# Side-chain replacements in a minibinder for an Asp23/Gls24 family protein

The target is an Asp23/Gls24 family envelope stress response protein from Streptomycetaceae.

Target sequence: MRQPAQRASSREMSVLARTTAGGAALAVPGVVDLQPGLLDAVAQVSGGLLPGRVPGVTTRVLDGVLHVDVQFRAAADHRVLDVARAVRTAVTAEVRERTGHQRVVVHVLVTDAGV

Starting binder: MRLSELGKLEGEERPVRDVRSGVTYLAYARFDPATRILSLTFDEDRPVDGDPADLAQRRSATIELDGRRYPVRFSFFIEPYDDSVFTLTSRLRP

Co-folded model of the target and the binder:
């Protein structure tokens, strides 16, 4: 049986990782906004944001690696590949620093589907 | 070749032509018929005619692939372990 306390601790780390990743991504020049995925959109329709959710950011731990997915819309006057690479670098560094989890892999998705 | 046959040729680069500019790129192309998502994976270290980052920058285009034209609106992602590789995706209309 899994312990409720262990699940809560993992949830707290995931919340920190998501909020850190969102802030780091938004701070990169050329990021217009975070873009929610399908699951984020369903949660918003169902009654608003759950505590600790960051639209456009998801996390999961797999084989000791913290995977962070960041989905965002890039400004047209910035080179989109440069923005995406800067987001990956910034999010990786900030999440490592704030969570202490060293094995971090950041997946960046840039969409034109916003507004 | 029809889009439904692209998955059978996995691992082979194909020319992808931007109809408006006439520029040709090389990409690994995959098509998932269940989702109708076309995926084009590029390696910036091996350009043929042009820099595929320019196609990523435009996001919308009409491309020619295997003699057929597809209007596309790309999303893209970068490979987390390889800075030279990225993938453009577009859901195609039926």
């Amino acid at each position: 049986m899994r312990q409720p306390a262990q699940r809560a601790s993992s949830r707290e780390m995931s919340v920190l990782a998501r909020t850190t990743a969102g802030g780091a991504a938004l701070a990169v020049p050329g990021v217009v906004d975070l873009q929610p995925g399908l699951l984020d959109a369903v949660a918003q329709v169902s009654g608003g944001l759950l505590p600790g959710r960051v639209p456009g950011v998801t996390t999961r731990v797999l084989d000791g690696v913290l995977h962070v997915d960041v989905q965002f819309r890039a400004a047209a006057d910035h080179r989109v590949l440069d923005v995406a690479r800067a987001v990956r670098t910034a999010v990786t560094a900030e999440v490592r620093e704030r969570t202490g989890h060293q094995r971090v892999v950041v997946h960046v998705l840039v969409t034109d589907a916003g507004v | 070749m029809r889009l439904s046959e692209l998955g059978k040729l996995e691992g082979e680069e194909r020319p992808v032509r931007d109809v408006r500019s006439g520029v040709t790129y090389l990409a690994y192309a995959r098509f998932d018929p269940a989702t109708r998502i076309l995926s084009l994976t590029f390696d910036e270290d091996r350009p043929v005619d042009g820099d595929p980052a320019d196609l990523a920058q435009r996001r919308s285009a009409t491309i020619e692939l295997d003699g057929r034209r597809y209007p596309v609106r790309f999303s893209f992602f970068i490979e987390p372990y390889d800075d030279s590789v990225f993938t453009l995706t577009s859901r195609l209309r039926p």

All structures and binding effects here, however plausible, are computed predictions rather than measurements.

## Round 1: proline 80 to aspartate

Replacing the binder's proline 80 with aspartate makes no appreciable predicted difference, so the starting binder remains the working design. Pro80 sits in a loop against the target's Val105. Aspartate only grazes that area, and the binder's Tyr81 also loses Val105, apparently at little cost.

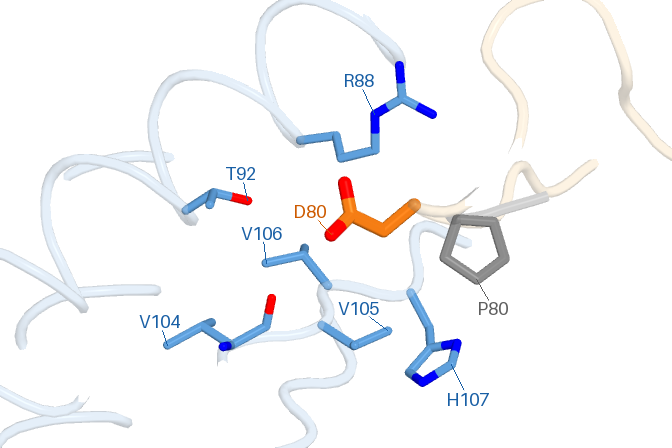
Proline 80 (gray) to aspartate (orange), with target residues including Arg88 and Val105 in blue. Each close-up shows one of several predicted models, with close polar atoms joined by dashes; the discussion ignores those that don't recur across predictions.

## Round 2: glutamine 57 to leucine

Glutamine 57 to leucine brings a predicted loss. From the binder's second helix, Gln57 lies against the target's Arg79 and Val80 and hydrogen-bonds to the backbone of His78 and Val80. Leucine's nonpolar side chain cannot form such bonds and meets target Ala113 instead.

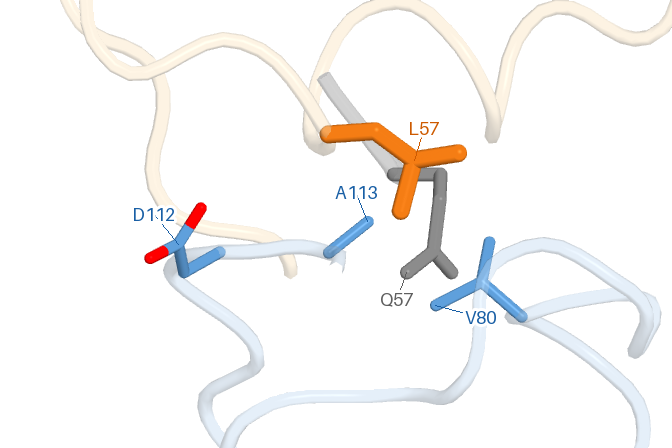
Glutamine 57 to leucine near target Val80, Asp112 and Ala113, with the old binder overlaid on the new pose.

## Round 3: glutamine 57 to serine

With glutamine 57 changed to serine, predicted binding holds level, and Gln57 stays. Serine also gives up glutamine's contacts, but its backbone bonds to that of target Gly114. The position may suit polar residues better than leucine, without needing glutamine's particular bonds.

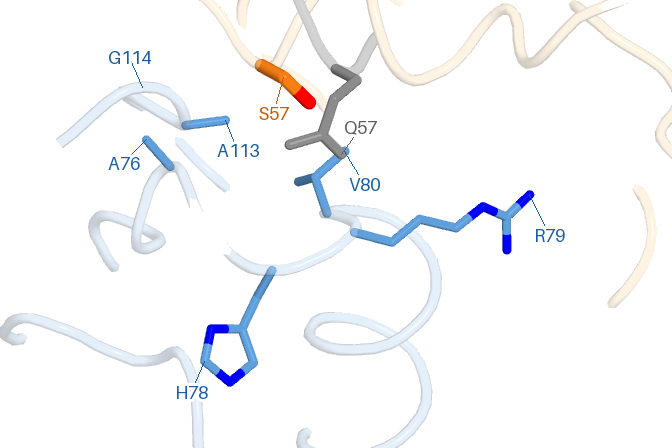
Glutamine 57 to serine, with target His78, Arg79, Val80 and Gly114.

## Round 4: arginine 73 to tyrosine

Arginine 73 to tyrosine is predicted to be about neutral and is not adopted. Arg73, on a binder strand, forms a salt bridge with target Asp112, whereas tyrosine finds no lasting partner. That bridge therefore seems dispensable.

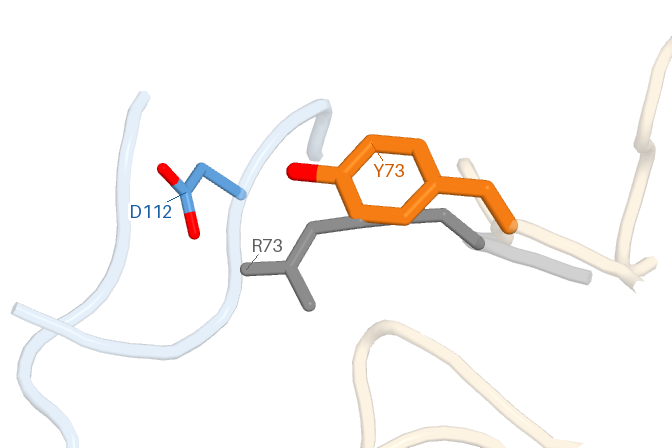
Arginine 73 to tyrosine beside target Asp112.

## Round 5: alanine 53 to tryptophan

Changing alanine 53 to tryptophan produces a predicted loss. Ala53, in the binder's second helix, just brushes the target's Arg79 and Leu81. The bulky indole may not fit there, but the variant's placement is too uncertain to confirm this.

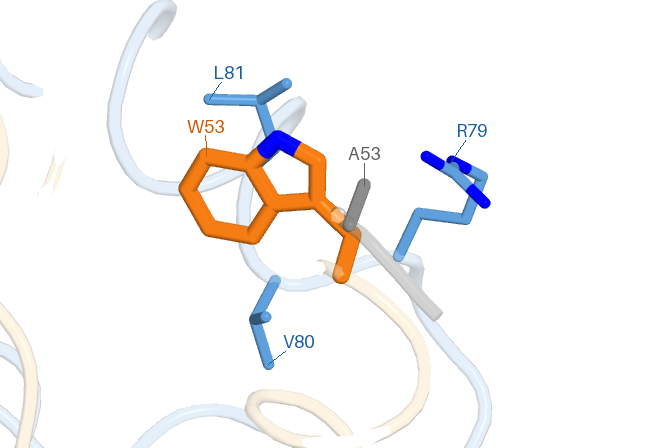
Alanine 53 to tryptophan, with target Arg79, Val80 and Leu81.

## Round 6: serine 84 to glutamine

Serine 84 to glutamine leaves the prediction essentially unchanged, and serine stays. Both residues only skim target Arg85 from a binder loop, so the longer side chain appears to add nothing useful.

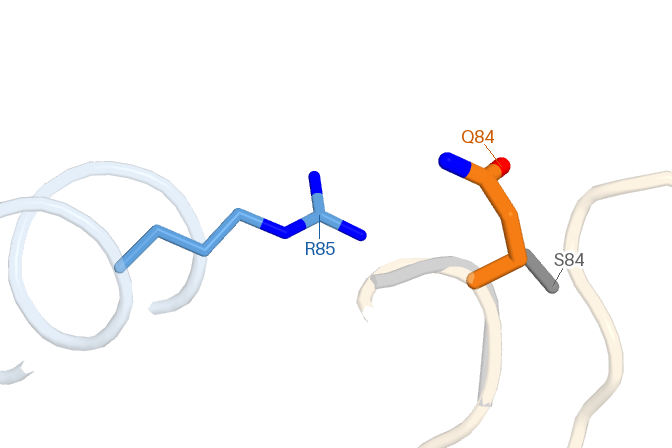
Serine 84 to glutamine near target Arg85.

## Round 7: isoleucine 78 to aspartate

Isoleucine 78 to aspartate gives a predicted gain and enters the working design. At this binder loop position, isoleucine rests against the target's helix at Ala84, Arg85 and Arg88, and its strand at Val108. Aspartate keeps the backbone hydrogen bond to Val108 and adds salt bridges to both arginines.

A carboxylate probably suits this positive patch better than a hydrocarbon does. Elsewhere, binder Asp54 gains a salt bridge to target Arg79, and the backbone of binder Val85 bonds to target Arg85.

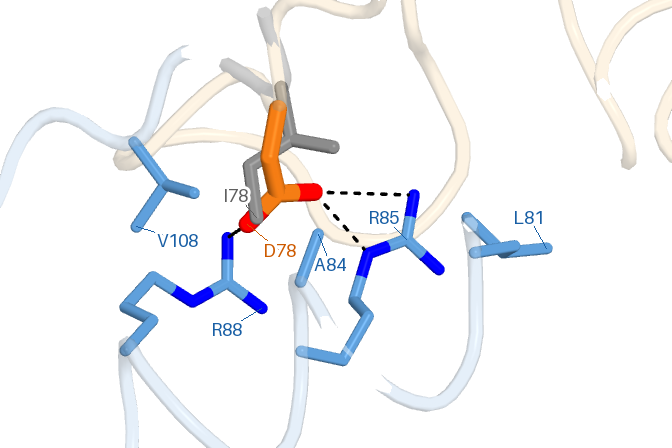
Isoleucine 78 to aspartate, with target Ala84, Arg85, Arg88 and Val108.

## Round 8: aspartate 83 to threonine

Replacing aspartate 83 with threonine causes a large predicted loss. The binder's loop residue Asp83 forms a salt bridge with target Arg88, while its backbone bonds to target Arg85. The variant cannot be placed reliably, but removing a negative charge beside these arginines is a likely cause.

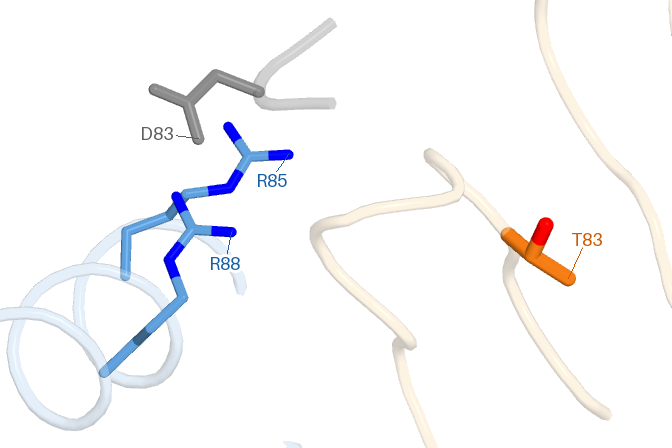
Aspartate 83 to threonine near target Arg85 and Arg88, with the variant overlaid on the earlier design's pose.

## Round 9: proline 80 to serine

For proline 80 to serine, the predicted loss is large. Proline contacts target Val105; with serine, no dependable binding arrangement emerges. Proline's ring restricts the backbone and may steady the loop that now carries both Asp78 and Asp83. Aspartate is tolerated here in round 1, however, so any such need would depend on the substitute or the surrounding sequence.

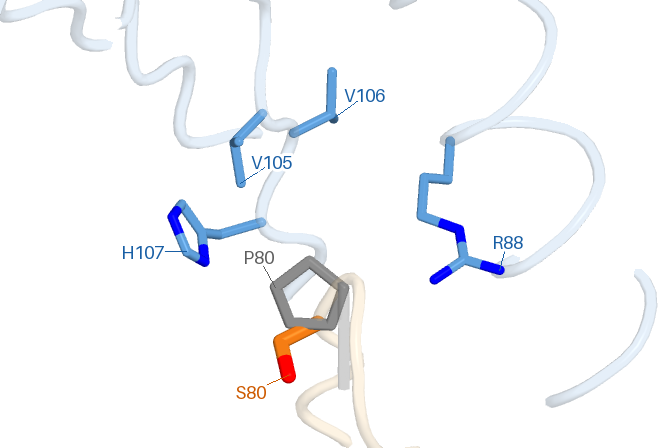
Proline 80 to serine, with target Arg88, Val105 and His107.

## Round 10: aspartate 78 to glutamine

Aspartate 78 to glutamine results in a predicted loss. Glutamine retains the backbone bond to target Val108, touches Ala84 and Arg85, and hydrogen-bonds to the latter's backbone. Both salt bridges disappear, suggesting that polarity alone cannot stand in for charge.

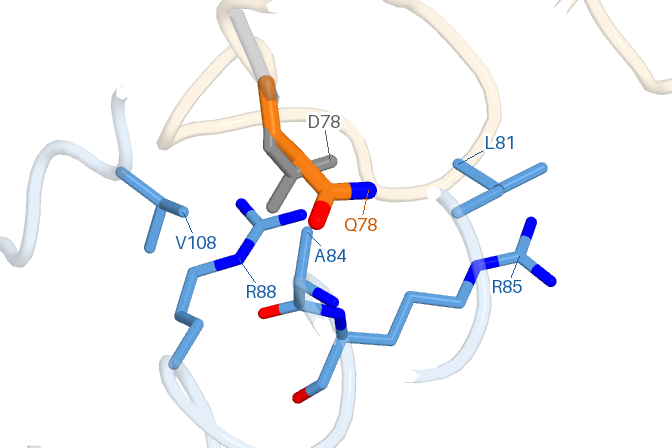
Aspartate 78 to glutamine among target Ala84, Arg85, Arg88 and Val108.

## Round 11: phenylalanine 76 to leucine

Changing phenylalanine 76 to leucine yields a predicted gain, and Leu76 joins Asp78 in the working design. Phe76, on a binder strand, shares a backbone hydrogen bond with target Val110 and nestles among the target's Val80, Leu81, Ala84 and Val110. Leucine keeps all of this except the Ala84 contact.

The smaller, branched side chain may fit this hydrophobic patch more comfortably. Other contacts shift too: binder Phe77 reaches target His107, while binder Asp51 loses its salt bridge to target Arg79.

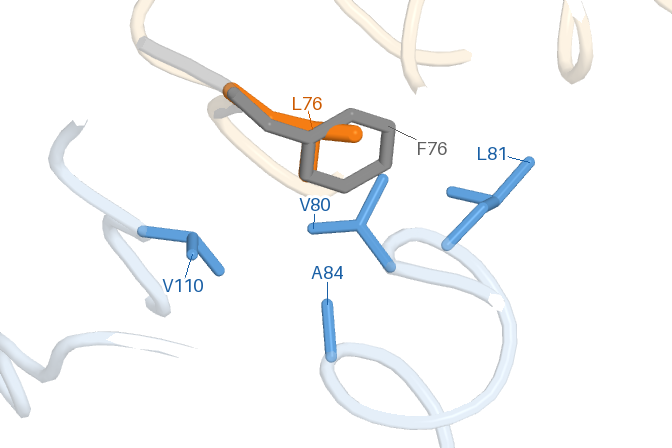
Phenylalanine 76 to leucine, with target Val80, Leu81, Ala84 and Val110.

## Round 12: glutamate 79 to asparagine

Glutamate 79 to asparagine is a predicted gain and is carried forward. Either loop residue makes only glancing contact with target Arg88, so direct contacts do not explain the result. Farther away, binder Gln57 gains a bond to the backbone of target Ala76, and binder Asp51 takes over from Asp54 in pairing with target Arg79.

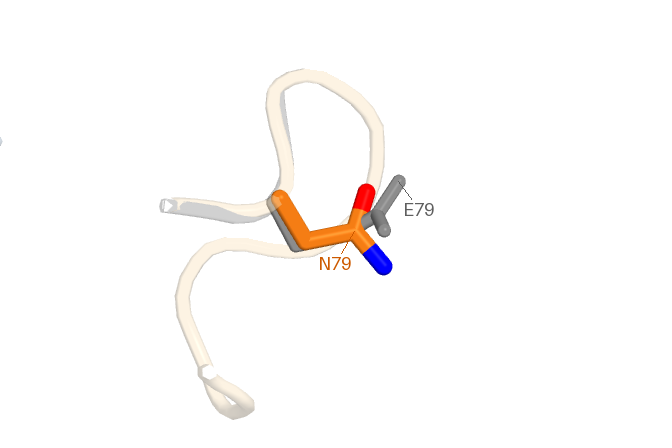
Glutamate 79 to asparagine, with no target residue near enough to be drawn.

## Round 13: proline 80 to isoleucine

Proline 80 to isoleucine leads to a predicted loss. Proline now lies against the target's Val105 and His107. Isoleucine keeps Val105 but trades His107 for Arg88 and Val106, so hydrophobic contact alone seems unable to replace proline's shape.

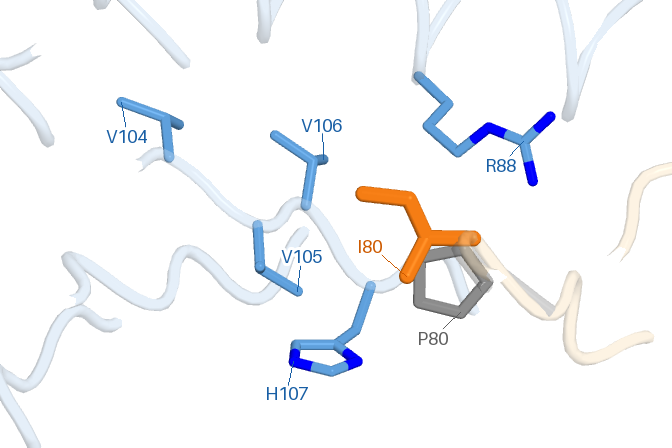
Proline 80 to isoleucine near target Arg88, Val105, Val106 and His107.

## Round 14: leucine 76 to tryptophan

When leucine 76 becomes tryptophan, a large predicted loss follows. Tryptophan keeps leucine's contacts and also reaches the target's Ala84 and Val108. However, binder Asp78 loses its salt bridge to target Arg85, and binder Gln57 loses its bond to target Ala76. The extra bulk plausibly disturbs the neighboring interactions.

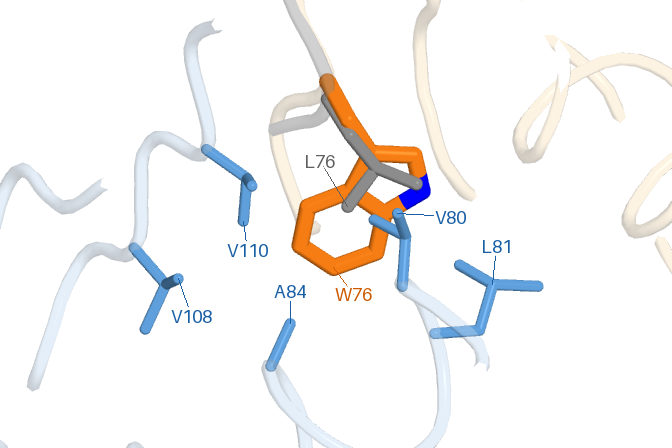
Leucine 76 to tryptophan, with target Val80, Leu81, Ala84, Val108 and Val110.

## Round 15: leucine 76 to alanine

Leucine 76 to alanine registers as a predicted loss. The backbone bond to target Val110 survives, but a methyl group cannot maintain the side-chain contacts with Val80, Leu81 and Val110. The patch is probably left underfilled.

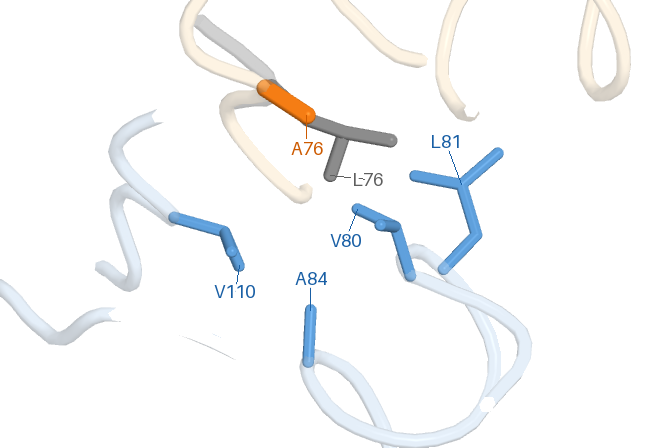
Leucine 76 to alanine beside target Val80, Leu81, Ala84 and Val110.

## Round 16: leucine 76 to phenylalanine

Returning leucine 76 to phenylalanine gives a predicted loss. The ring regains target Ala84, but binder Gln57 loses its bond to target Ala76 and its close fit against Val80. This agrees with round 11 and suggests that a medium-sized side chain fits best.

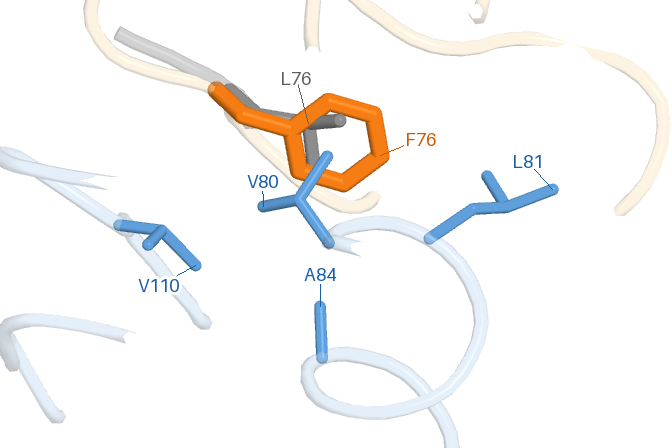
Leucine 76 to phenylalanine among target Val80, Leu81, Ala84 and Val110.

## Round 17: aspartate 78 to tryptophan

Aspartate 78 to tryptophan incurs a large predicted loss. The indole lies against the target's Leu81, Arg85 and Arg88 but cannot form aspartate's salt bridges. The backbones of binder Asp83 and Val85 also release target Arg85. Adding bulk while removing charge may explain why tryptophan fares worse than glutamine.

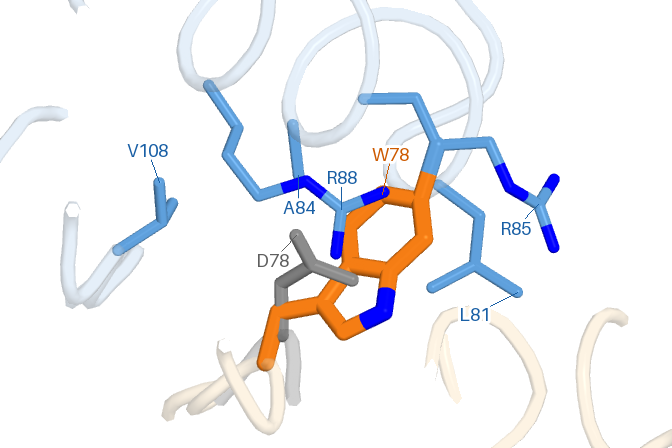
Aspartate 78 to tryptophan, with target Leu81, Arg85, Arg88 and Val108.

## Round 18: proline 80 to histidine

With proline 80 replaced by histidine, the predicted loss is large. Histidine keeps the contact with target Val105 but loses His107. As with serine and isoleucine, an altered loop shape is a possible cause.

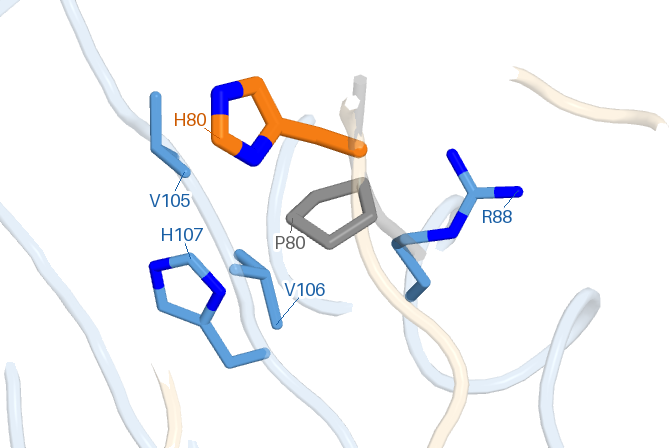
Proline 80 to histidine near target Arg88, Val105 and His107.

## What this target wants from a binder

The best design of the series carries phenylalanine 76 to leucine, isoleucine 78 to aspartate and glutamate 79 to asparagine, together a large predicted gain over the start. Its interface is modelled with confidence.

Final binder: MRLSELGKLEGEERPVRDVRSGVTYLAYARFDPATRILSLTFDEDRPVDGDPADLAQRRSATIELDGRRYPVRFSLFDNPYDDSVFTLTSRLRP

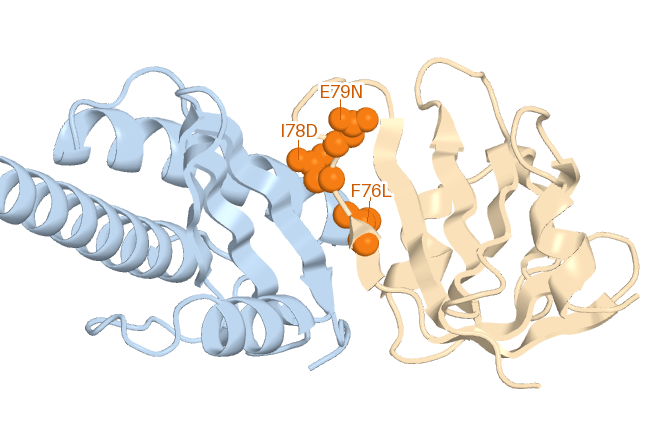
The final complex, with the target pale blue, the binder pale orange and the side chains that differ from the start as orange spheres.

The predictions favor a binder whose backbone pairs with the target's Val110 and Val108 through positions 76 and 78. Position 76 does best with a medium-sized hydrophobic residue facing the target's Val80, Leu81 and Val110: leucine outranks alanine, phenylalanine and especially tryptophan. At 78 and 83, the predictions favor aspartates beside the target's Arg85 and Arg88. In the loop between them, they favor proline at 80 and, for unclear reasons, asparagine over glutamate at 79.

Elsewhere on the binder, position 57 accepts polar glutamine or serine, and 73 and 84 tolerate the replacements tried. The predictions argue against leucine at 57, tryptophan at 53, 76 or 78, removing the charge at 78 or 83, and replacing Pro80 once Asp78 is present.